# Reading the interface of a minibinder for Anabaena CcbP

Target, the bacterial calcium binding protein CcbP from Anabaena: MSDMELDEVRENRIKNEIIVDAMDKEDRAMGWYYYLDECLNFPFNAKWTKKGRKGTTPKEKVVEVLGMATEEECLRDMVVEVVEVDGSDEDVFTAKLSELQVLETDEETMEALADWYYWLGRGYKF

Starting minibinder, 64 residues: QELRLFPNFRDFERAARAGLLPDFYGRFEGSVRDLYRPYRQYRERYYDPYYGPYRDRYYRRRRQ

Predicted structure:
Amino acid sequence: MSDMELDEVRENRIKNEIIVDAMDKEDRAMGWYYYLDECLNFPFNAKWTKKGRKGTTPKEKVVEVLGMATEEECLRDMVVEVVEVDGSDEDVFTAKLSELQVLETDEETMEALADWYYWLGRGYKF
Amino acid sequence: QELRLFPNFRDFERAARAGLLPDFYGRFEGSVRDLYRPYRQYRERYYDPYYGPYRDRYYRRRRQ
């Protein structure tokens, strides 16, 4: 059961804009993919938390979020391309949006991410 | 054409390192990372129909 309380504004945006007329799991995933690709103002900074071994404190790094990963990589989750802020362009890697905590950025980006975290918090599936 | 070969940064960066972007890369100053934002804007404006039927359906549905 979800821990996120119902938000009618986000529910309406999801239904009528993000996954409108989606026919199956892939359509719903691509609805989210293109919504986030359009509304997230790349690049922006985020804190990336990689899960460590059981019983250890997770490691955190500051990364720059460069763009959405491929459509194929986003069929089951929303995945972005990231690089450590002081890292080399060739060391870019992928991270799930659920692994990120966004740092100060514009309101449009924050709102679109809030929609995605709401979807996850509600326990919805594609 | 081949201008939509790079749907993500990793493919763009690899192409840039391999010298496969002479028309684009040579016209911008900065690192590959600095070029990717204008490249995404160029790709979206110029080659949007190449993304296939799902992308086209998605944007048609958003006409209000």

The site is strongly acidic. The binder's first two helices meet target strands bearing Leu66 and Val83, along with nearby loop residues Asp89 and Val92. Its third helix lies against a target helix carrying Asp27, Met30 and Tyr34.

All structures and binding effects here are computed, and none has been tested experimentally. Each round swaps binder residues in the working design, the best one so far.

## Round 1

What follows from Glu13 to His in helix 1 and Arg33 to Asp in helix 2?

A weaker binder is expected, with no reliable placement on the target. Glu13 sat near the like charge of target Glu90, while Arg33 formed salt bridges with target Glu64 and Asp89. Aspartate would probably repel those partners.

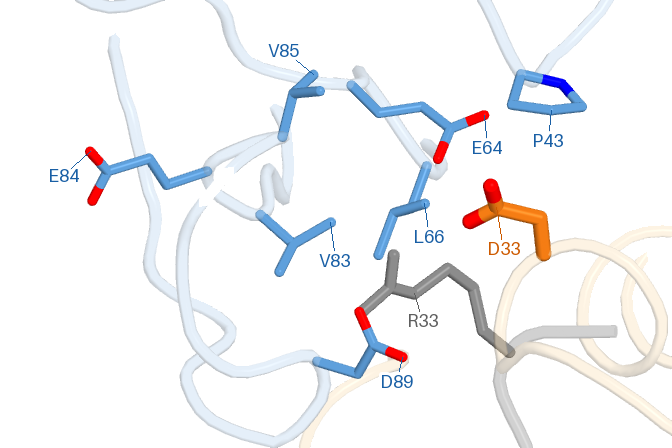
Arg33 to Asp, with the old side chain gray, the new one orange and target residues, including Glu64 and Asp89, blue. Only one of the repeated predictions is pictured each time, with dashes for its possible hydrogen bonds; the text goes by what most predictions agree on, which may be fewer bonds.

## Round 2

How do Phe9 to Lys in helix 1 and Tyr54 to Phe in helix 3 fare?

The variant is expected to bind far more weakly, and its position is uncertain. Lysine may suit target Leu66 and Val92 less well than Phe9's nonpolar ring. Phe54 also lacks the hydroxyl for Tyr54's hydrogen bond to the target's Asp27 backbone.

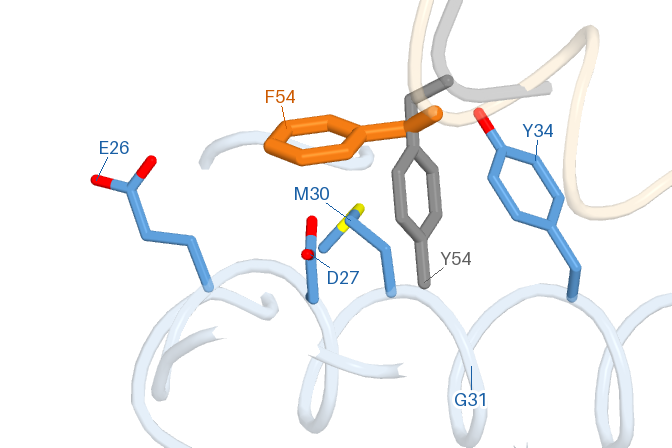
Tyr54 to Phe beside target Asp27, Met30 and Tyr34.

## Round 3

What about Arg57 to Lys and Tyr58 to Ile, both in helix 3?

Predicted binding is about the same, so the working design stays. Lys57 preserves the salt bridge to target Asp27. Ile58 still rests against target Tyr34, exchanging Gly31 for Met30 as its other partner.

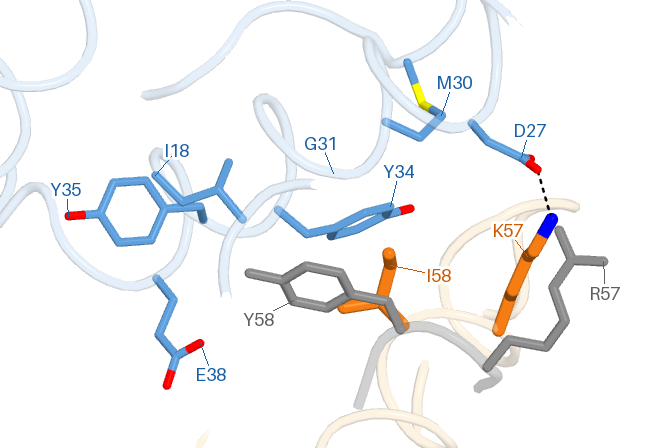
Arg57 to Lys and Tyr58 to Ile near target Asp27, Met30 and Tyr34.

## Round 4

How does Glu13 to Leu with Arg33 to Thr compare?

It is expected to be a weaker binder, and no dependable bound arrangement emerges. Leucine removes a negative charge near target Glu90, but short, neutral threonine cannot reproduce Arg33's salt bridges, which may be the greater cost.

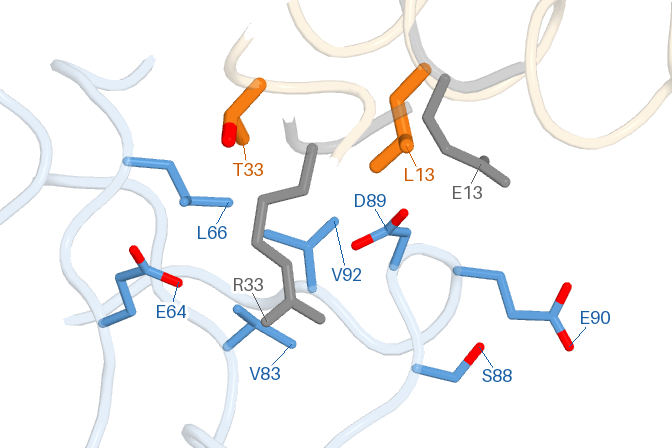
Glu13 to Leu and Arg33 to Thr, overlaid on the earlier pose near target Glu64, Asp89 and Glu90.

## Round 5

What happens with Arg10 to Leu in helix 1 and Tyr59 to Trp in helix 3?

Binding is expected to weaken, and the new contacts are uncertain. Arg10 paired with target Glu73 and Glu81, whereas Tyr59 only grazed target Glu38. Losing the salt bridges is a plausible cause, though neither swap is tested alone.

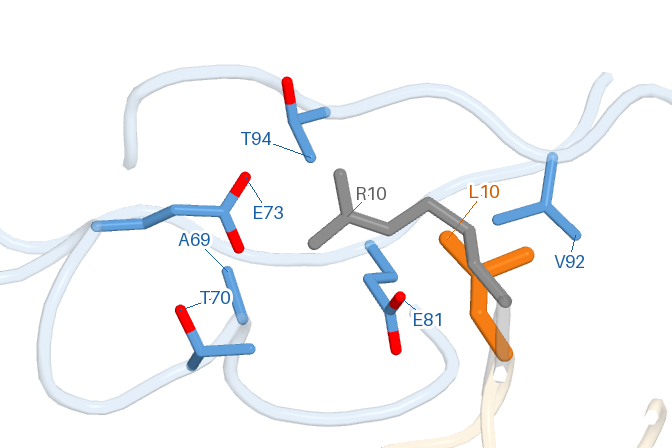
Arg10 to Leu near target Glu73, Glu81 and Val92.

## Round 6

Where do Phe9 to Trp and, in helix 3, Arg61 to His lead?

They are expected to give a much weaker binder, without a trustworthy pose. Tryptophan may be too bulky for Phe9's place against target Leu66, Asp89 and Val92, and histidine may not reach target Asp21 as Arg61 did.

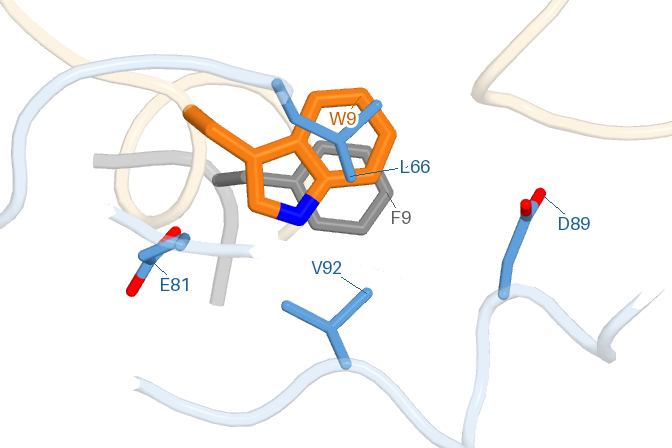
Phe9 to Trp among target Leu66, Glu81, Asp89 and Val92.

## Round 7

What is the effect of Tyr59 to Arg with Arg61 to Tyr?

Expected binding hardly changes, and neither swap is kept. Arg59 gains contact with target Tyr34, while Tyr61 loses target Asp21, so the effects may cancel. Binder Glu44 also ceases to sit near the like charge of target Asp37.

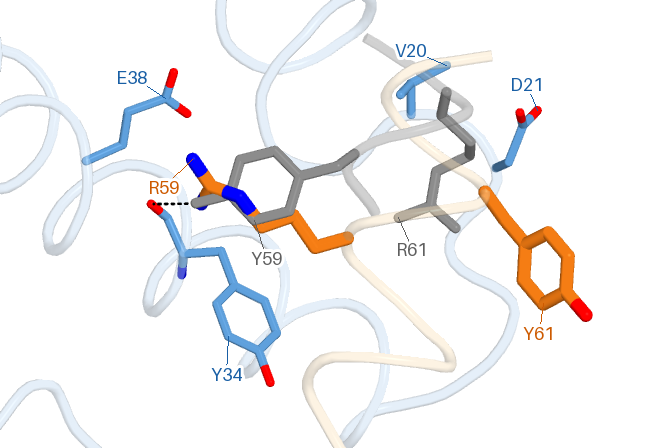
Tyr59 to Arg and Arg61 to Tyr with target Asp21, Tyr34 and Glu38.

## Round 8

How do Arg10 to Lys and Arg33 to Lys perform?

A far weaker binder is expected, with its placement unresolved. Both arginines bridged pairs of target carboxylates. Lysine keeps the charge, so arginine's reach and broad hydrogen-bonding group probably matter at one or both positions.

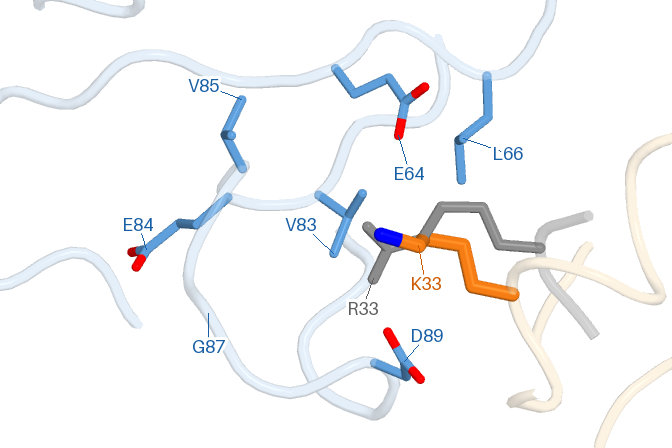
Arg33 to Lys near target Glu64, Val83 and Asp89.

## Round 9

What comes of Ser31 to Tyr, in a loop, with Tyr58 to Val?

Predicted binding falls sharply, and the binder cannot be placed reliably. Ser31 only brushed target Asp89, where a large ring might crowd the interface. Valine may also be too small to replace Tyr58 against target Gly31 and Tyr34.

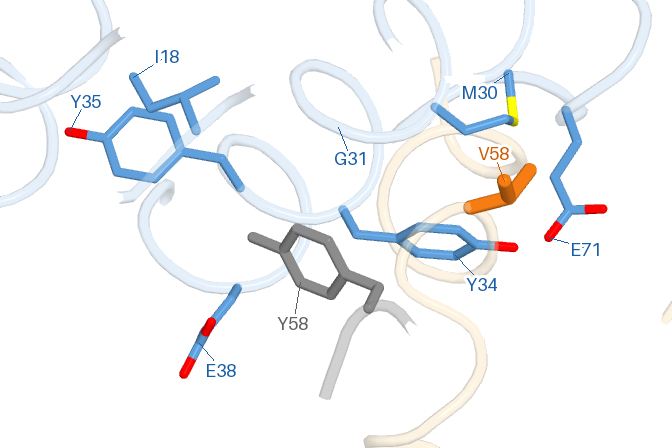
Tyr58 to Val, overlaid on the earlier pose beside target Gly31 and Tyr34.

## Round 10

What do Asn8 to Ser, in a loop, and Arg33 to Ile do?

The result is expected to be a much weaker binder, of uncertain orientation. Serine may cover less of target Thr70 and Glu81 than Asn8 did. Isoleucine could suit target Leu66 and Val83, but offers no charge to Arg33's acidic partners.

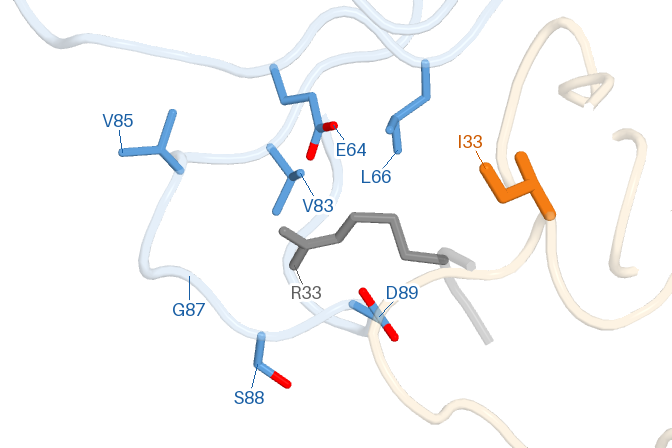
Arg33 to Ile, overlaid on the earlier pose near target Glu64, Leu66 and Asp89.

## Round 11

How does Gln41 to Glu in helix 2, with Tyr59 to Lys, turn out?

It is expected to be a far stronger binder and becomes the working design. Position 41 has no lasting target contact before or after, and position 59 loses its slight touch on target Glu38, so local contacts do not explain the gain.

The binder does shift. Its Val32 now meets target Val92, and its Arg33 hydrogen bonds to the target's Glu84 backbone. Binder Phe9 leaves target Asp89 and exchanges a backbone hydrogen bond to target Glu81 for packing against it.

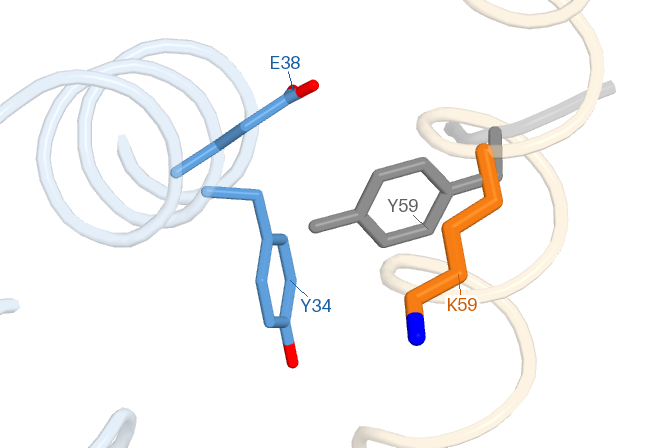
Tyr59 to Lys with target Tyr34 and Glu38.

## Round 12

What happens when helix 3 takes Tyr51 to Gly and Tyr54 to Gln?

Much weaker binding is expected. Tyr51 lay against target Met30, Glu71 and Glu72, and Tyr54 against target Glu26, Asp27 and Met30. Neither replacement holds a contact, the pose moves, and binder Arg43 loses its salt bridge to target Glu71. The rings appear to help seat this helix.

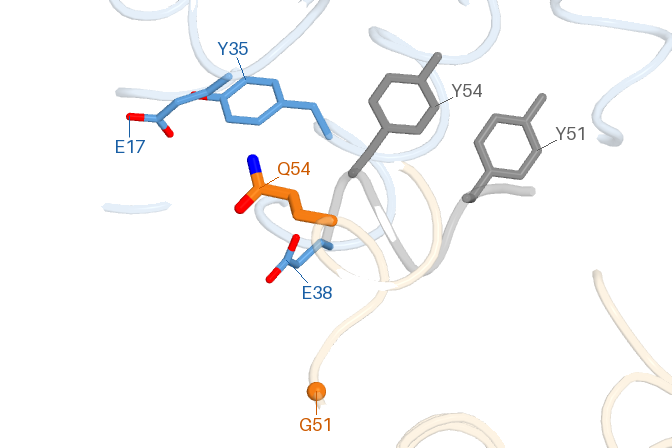
Tyr51 to Gly and Tyr54 to Gln, with the old binder overlaid on the new pose and target Glu17, Tyr35 and Glu38 drawn.

## Round 13

What about Ser31 to Asn with Tyr54 to Ile?

This pair is expected to make a far weaker binder. Asn31, like serine, only skims target Asp89. As the binder shifts, Ile54 keeps target Met30 and gains Tyr34 but loses Glu26 and Asp27, suggesting that it cannot cover the same surface as tyrosine.

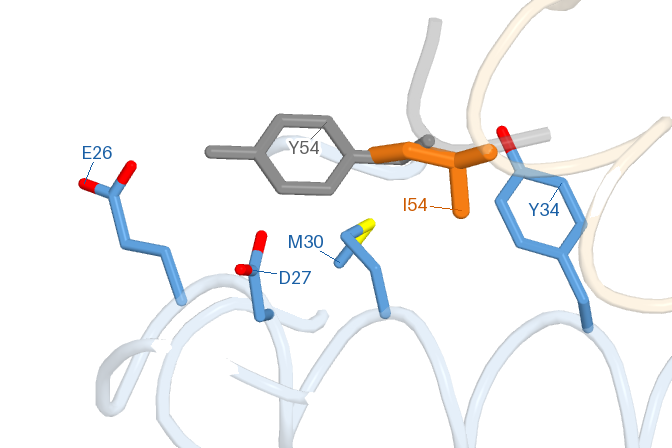
Tyr54 to Ile beside target Glu26, Asp27, Met30 and Tyr34.

## Round 14

How do Arg61 to Tyr and, in the following loop, Arg62 to Val fare?

Expected binding drops steeply. Arg61 hydrogen bonded to the target's Val20 backbone, and Arg62 formed salt bridges with target Glu17 and Glu38. Both positions disengage and the pose changes. Tyr61 was tolerated in round 7, which hints at a need for Arg62, although that design differed.

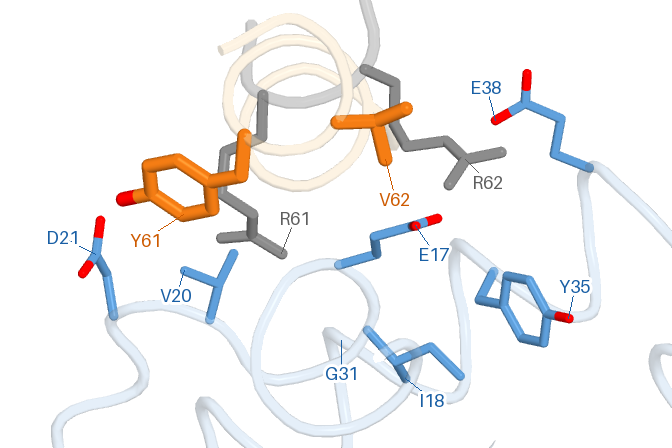
Arg61 to Tyr and Arg62 to Val near target Glu17, Val20 and Glu38.

## Round 15

What results from Arg10 to Glu and Tyr54 to Asp?

The variant is expected to be a much weaker binder and has no convincing pose. Arg10 now only grazes target Glu90, but both swaps bring negative charge toward an acidic surface. Asp54 would also face target Glu26 and Asp27 without tyrosine's packing ring.

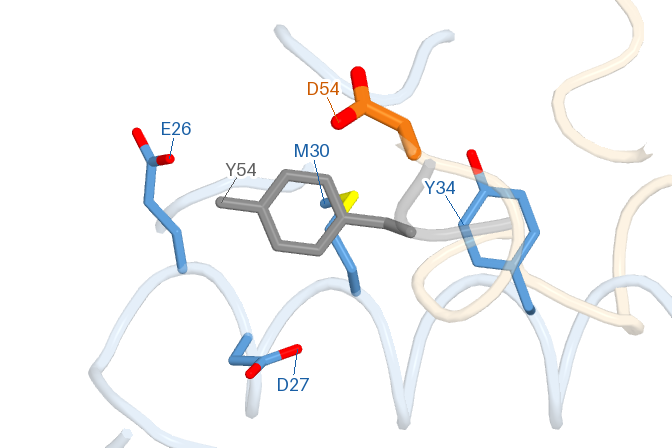
Tyr54 to Asp, overlaid on the earlier pose beside target Glu26, Asp27 and Met30.

## Round 16

How does Arg33 to Trp with Tyr58 to Phe compare?

Far weaker binding is predicted, with the placement in doubt. Tryptophan cannot form Arg33's salt bridges. Phenylalanine could still lie against target Tyr34 and Tyr35, but lacks the hydroxyl for Tyr58's hydrogen bond to target Glu38.

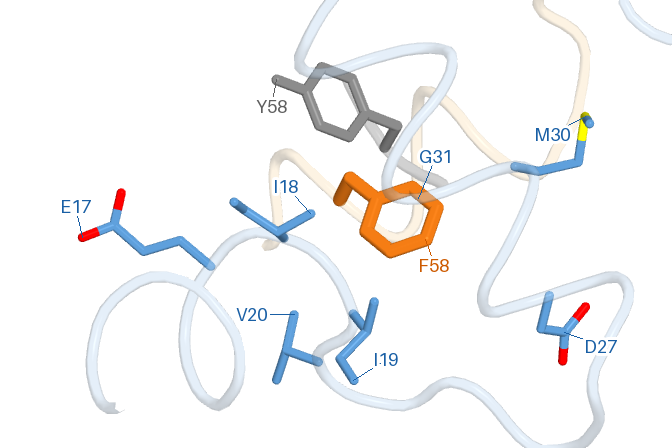
Tyr58 to Phe with target Glu17, Ile18, Met30 and Gly31.

## Round 17

What follows from Arg10 to Trp and, in helix 2, Tyr39 to His?

A far weaker binder is expected, with no clear bound position. Arg10 and Tyr39 made only glancing contact with target Glu90 and Thr70, respectively, so their contacts do not explain a loss this large.

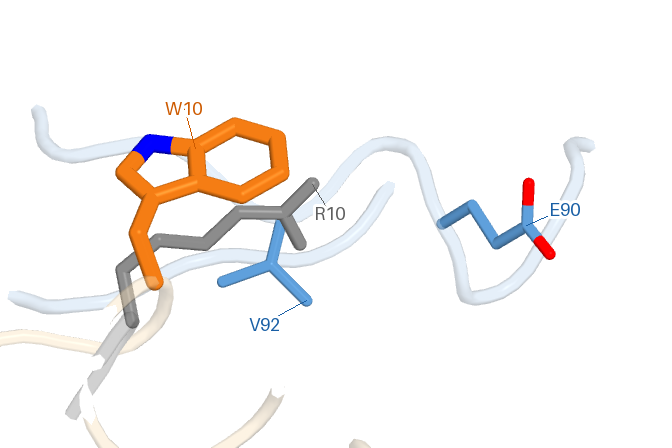
Arg10 to Trp, overlaid on the earlier pose near target Glu90 and Val92.

## Round 18

What do Glu13 to Ile and, in a loop, Phe28 to Tyr do?

They are expected to make a stronger binder, and both join the working design. Glu13 had no stable contact, whereas Ile13 rests on target Val92. Position 28 stays off the interface, and binder Arg43 gains contact with target Thr70. Replacing an acid with nonpolar packing plausibly helps, though that swap is not isolated.

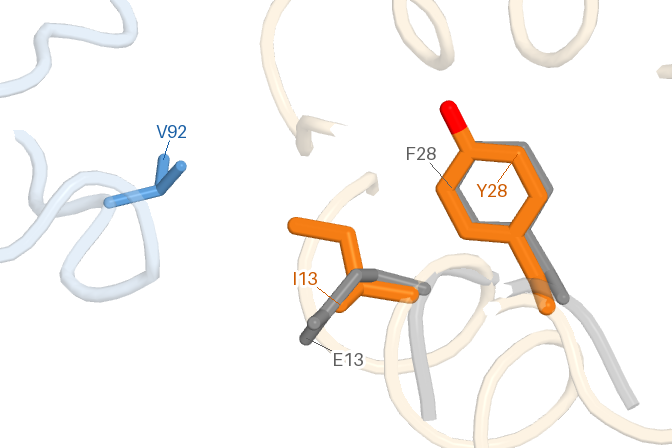
Glu13 to Ile and Phe28 to Tyr, with target Val92.

## Round 19

What is the effect of Tyr51 to Phe with Tyr58 to Trp?

Predicted binding is essentially unchanged, so the working design stands. Phe51 keeps tyrosine's contacts and adds target Leu75. Trp58 stays against target Tyr34 and Tyr35, trading the hydrogen bond to Glu38 for bonds to the target backbone at Glu17, Ile18 and Gly31.

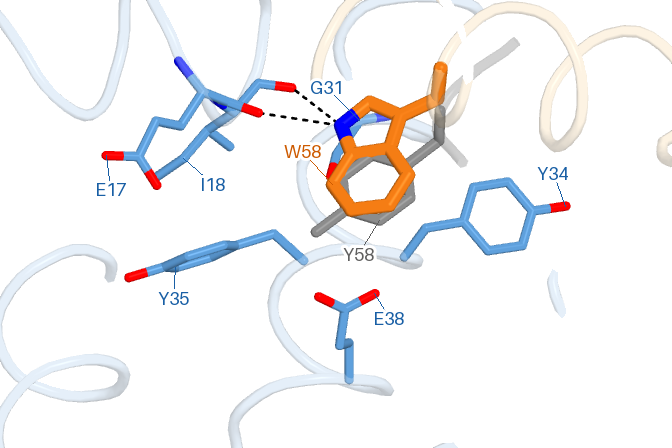
Tyr58 to Trp among target Glu17, Ile18, Gly31, Tyr34 and Tyr35.

## What this target wants

The best design carries Glu13 to Ile, Phe28 to Tyr, Gln41 to Glu and Tyr59 to Lys, and is expected to be a far stronger binder than the start.

Its sequence: QELRLFPNFRDFIRAARAGLLPDFYGRYEGSVRDLYRPYREYRERYYDPYYGPYRDRYKRRRRQ

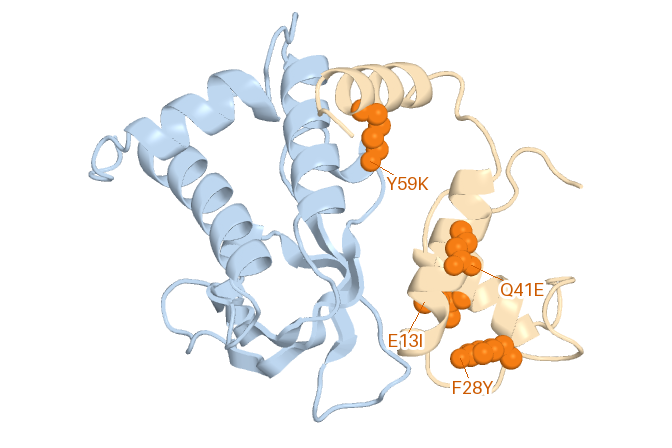
The final complex, with the target pale blue, the binder pale orange and side chains that differ from the start as orange spheres.

The predictions favor positive charges around nonpolar and aromatic packing, though paired swaps leave individual roles inferred. Near the target's strands, they favor binder Phe9 and Ile13 against target Val92, and binder Arg33 between target Glu64 and Asp89. Every variant replacing Arg33 or Arg10 fares worse, even though Arg10 ends with little contact.

Along the target helix, they favor rings at binder positions 51 and 54 over target Met30, particularly Tyr54, and a sizeable side chain at 58 against target Tyr34. Arginine or lysine at 57 suits target Asp27, while Arg62 pairs with target Glu17 and Glu38.

They argue against placing acids opposite target carboxylates, stripping the rings from 51 and 54, or assuming that lysine can always stand in for arginine.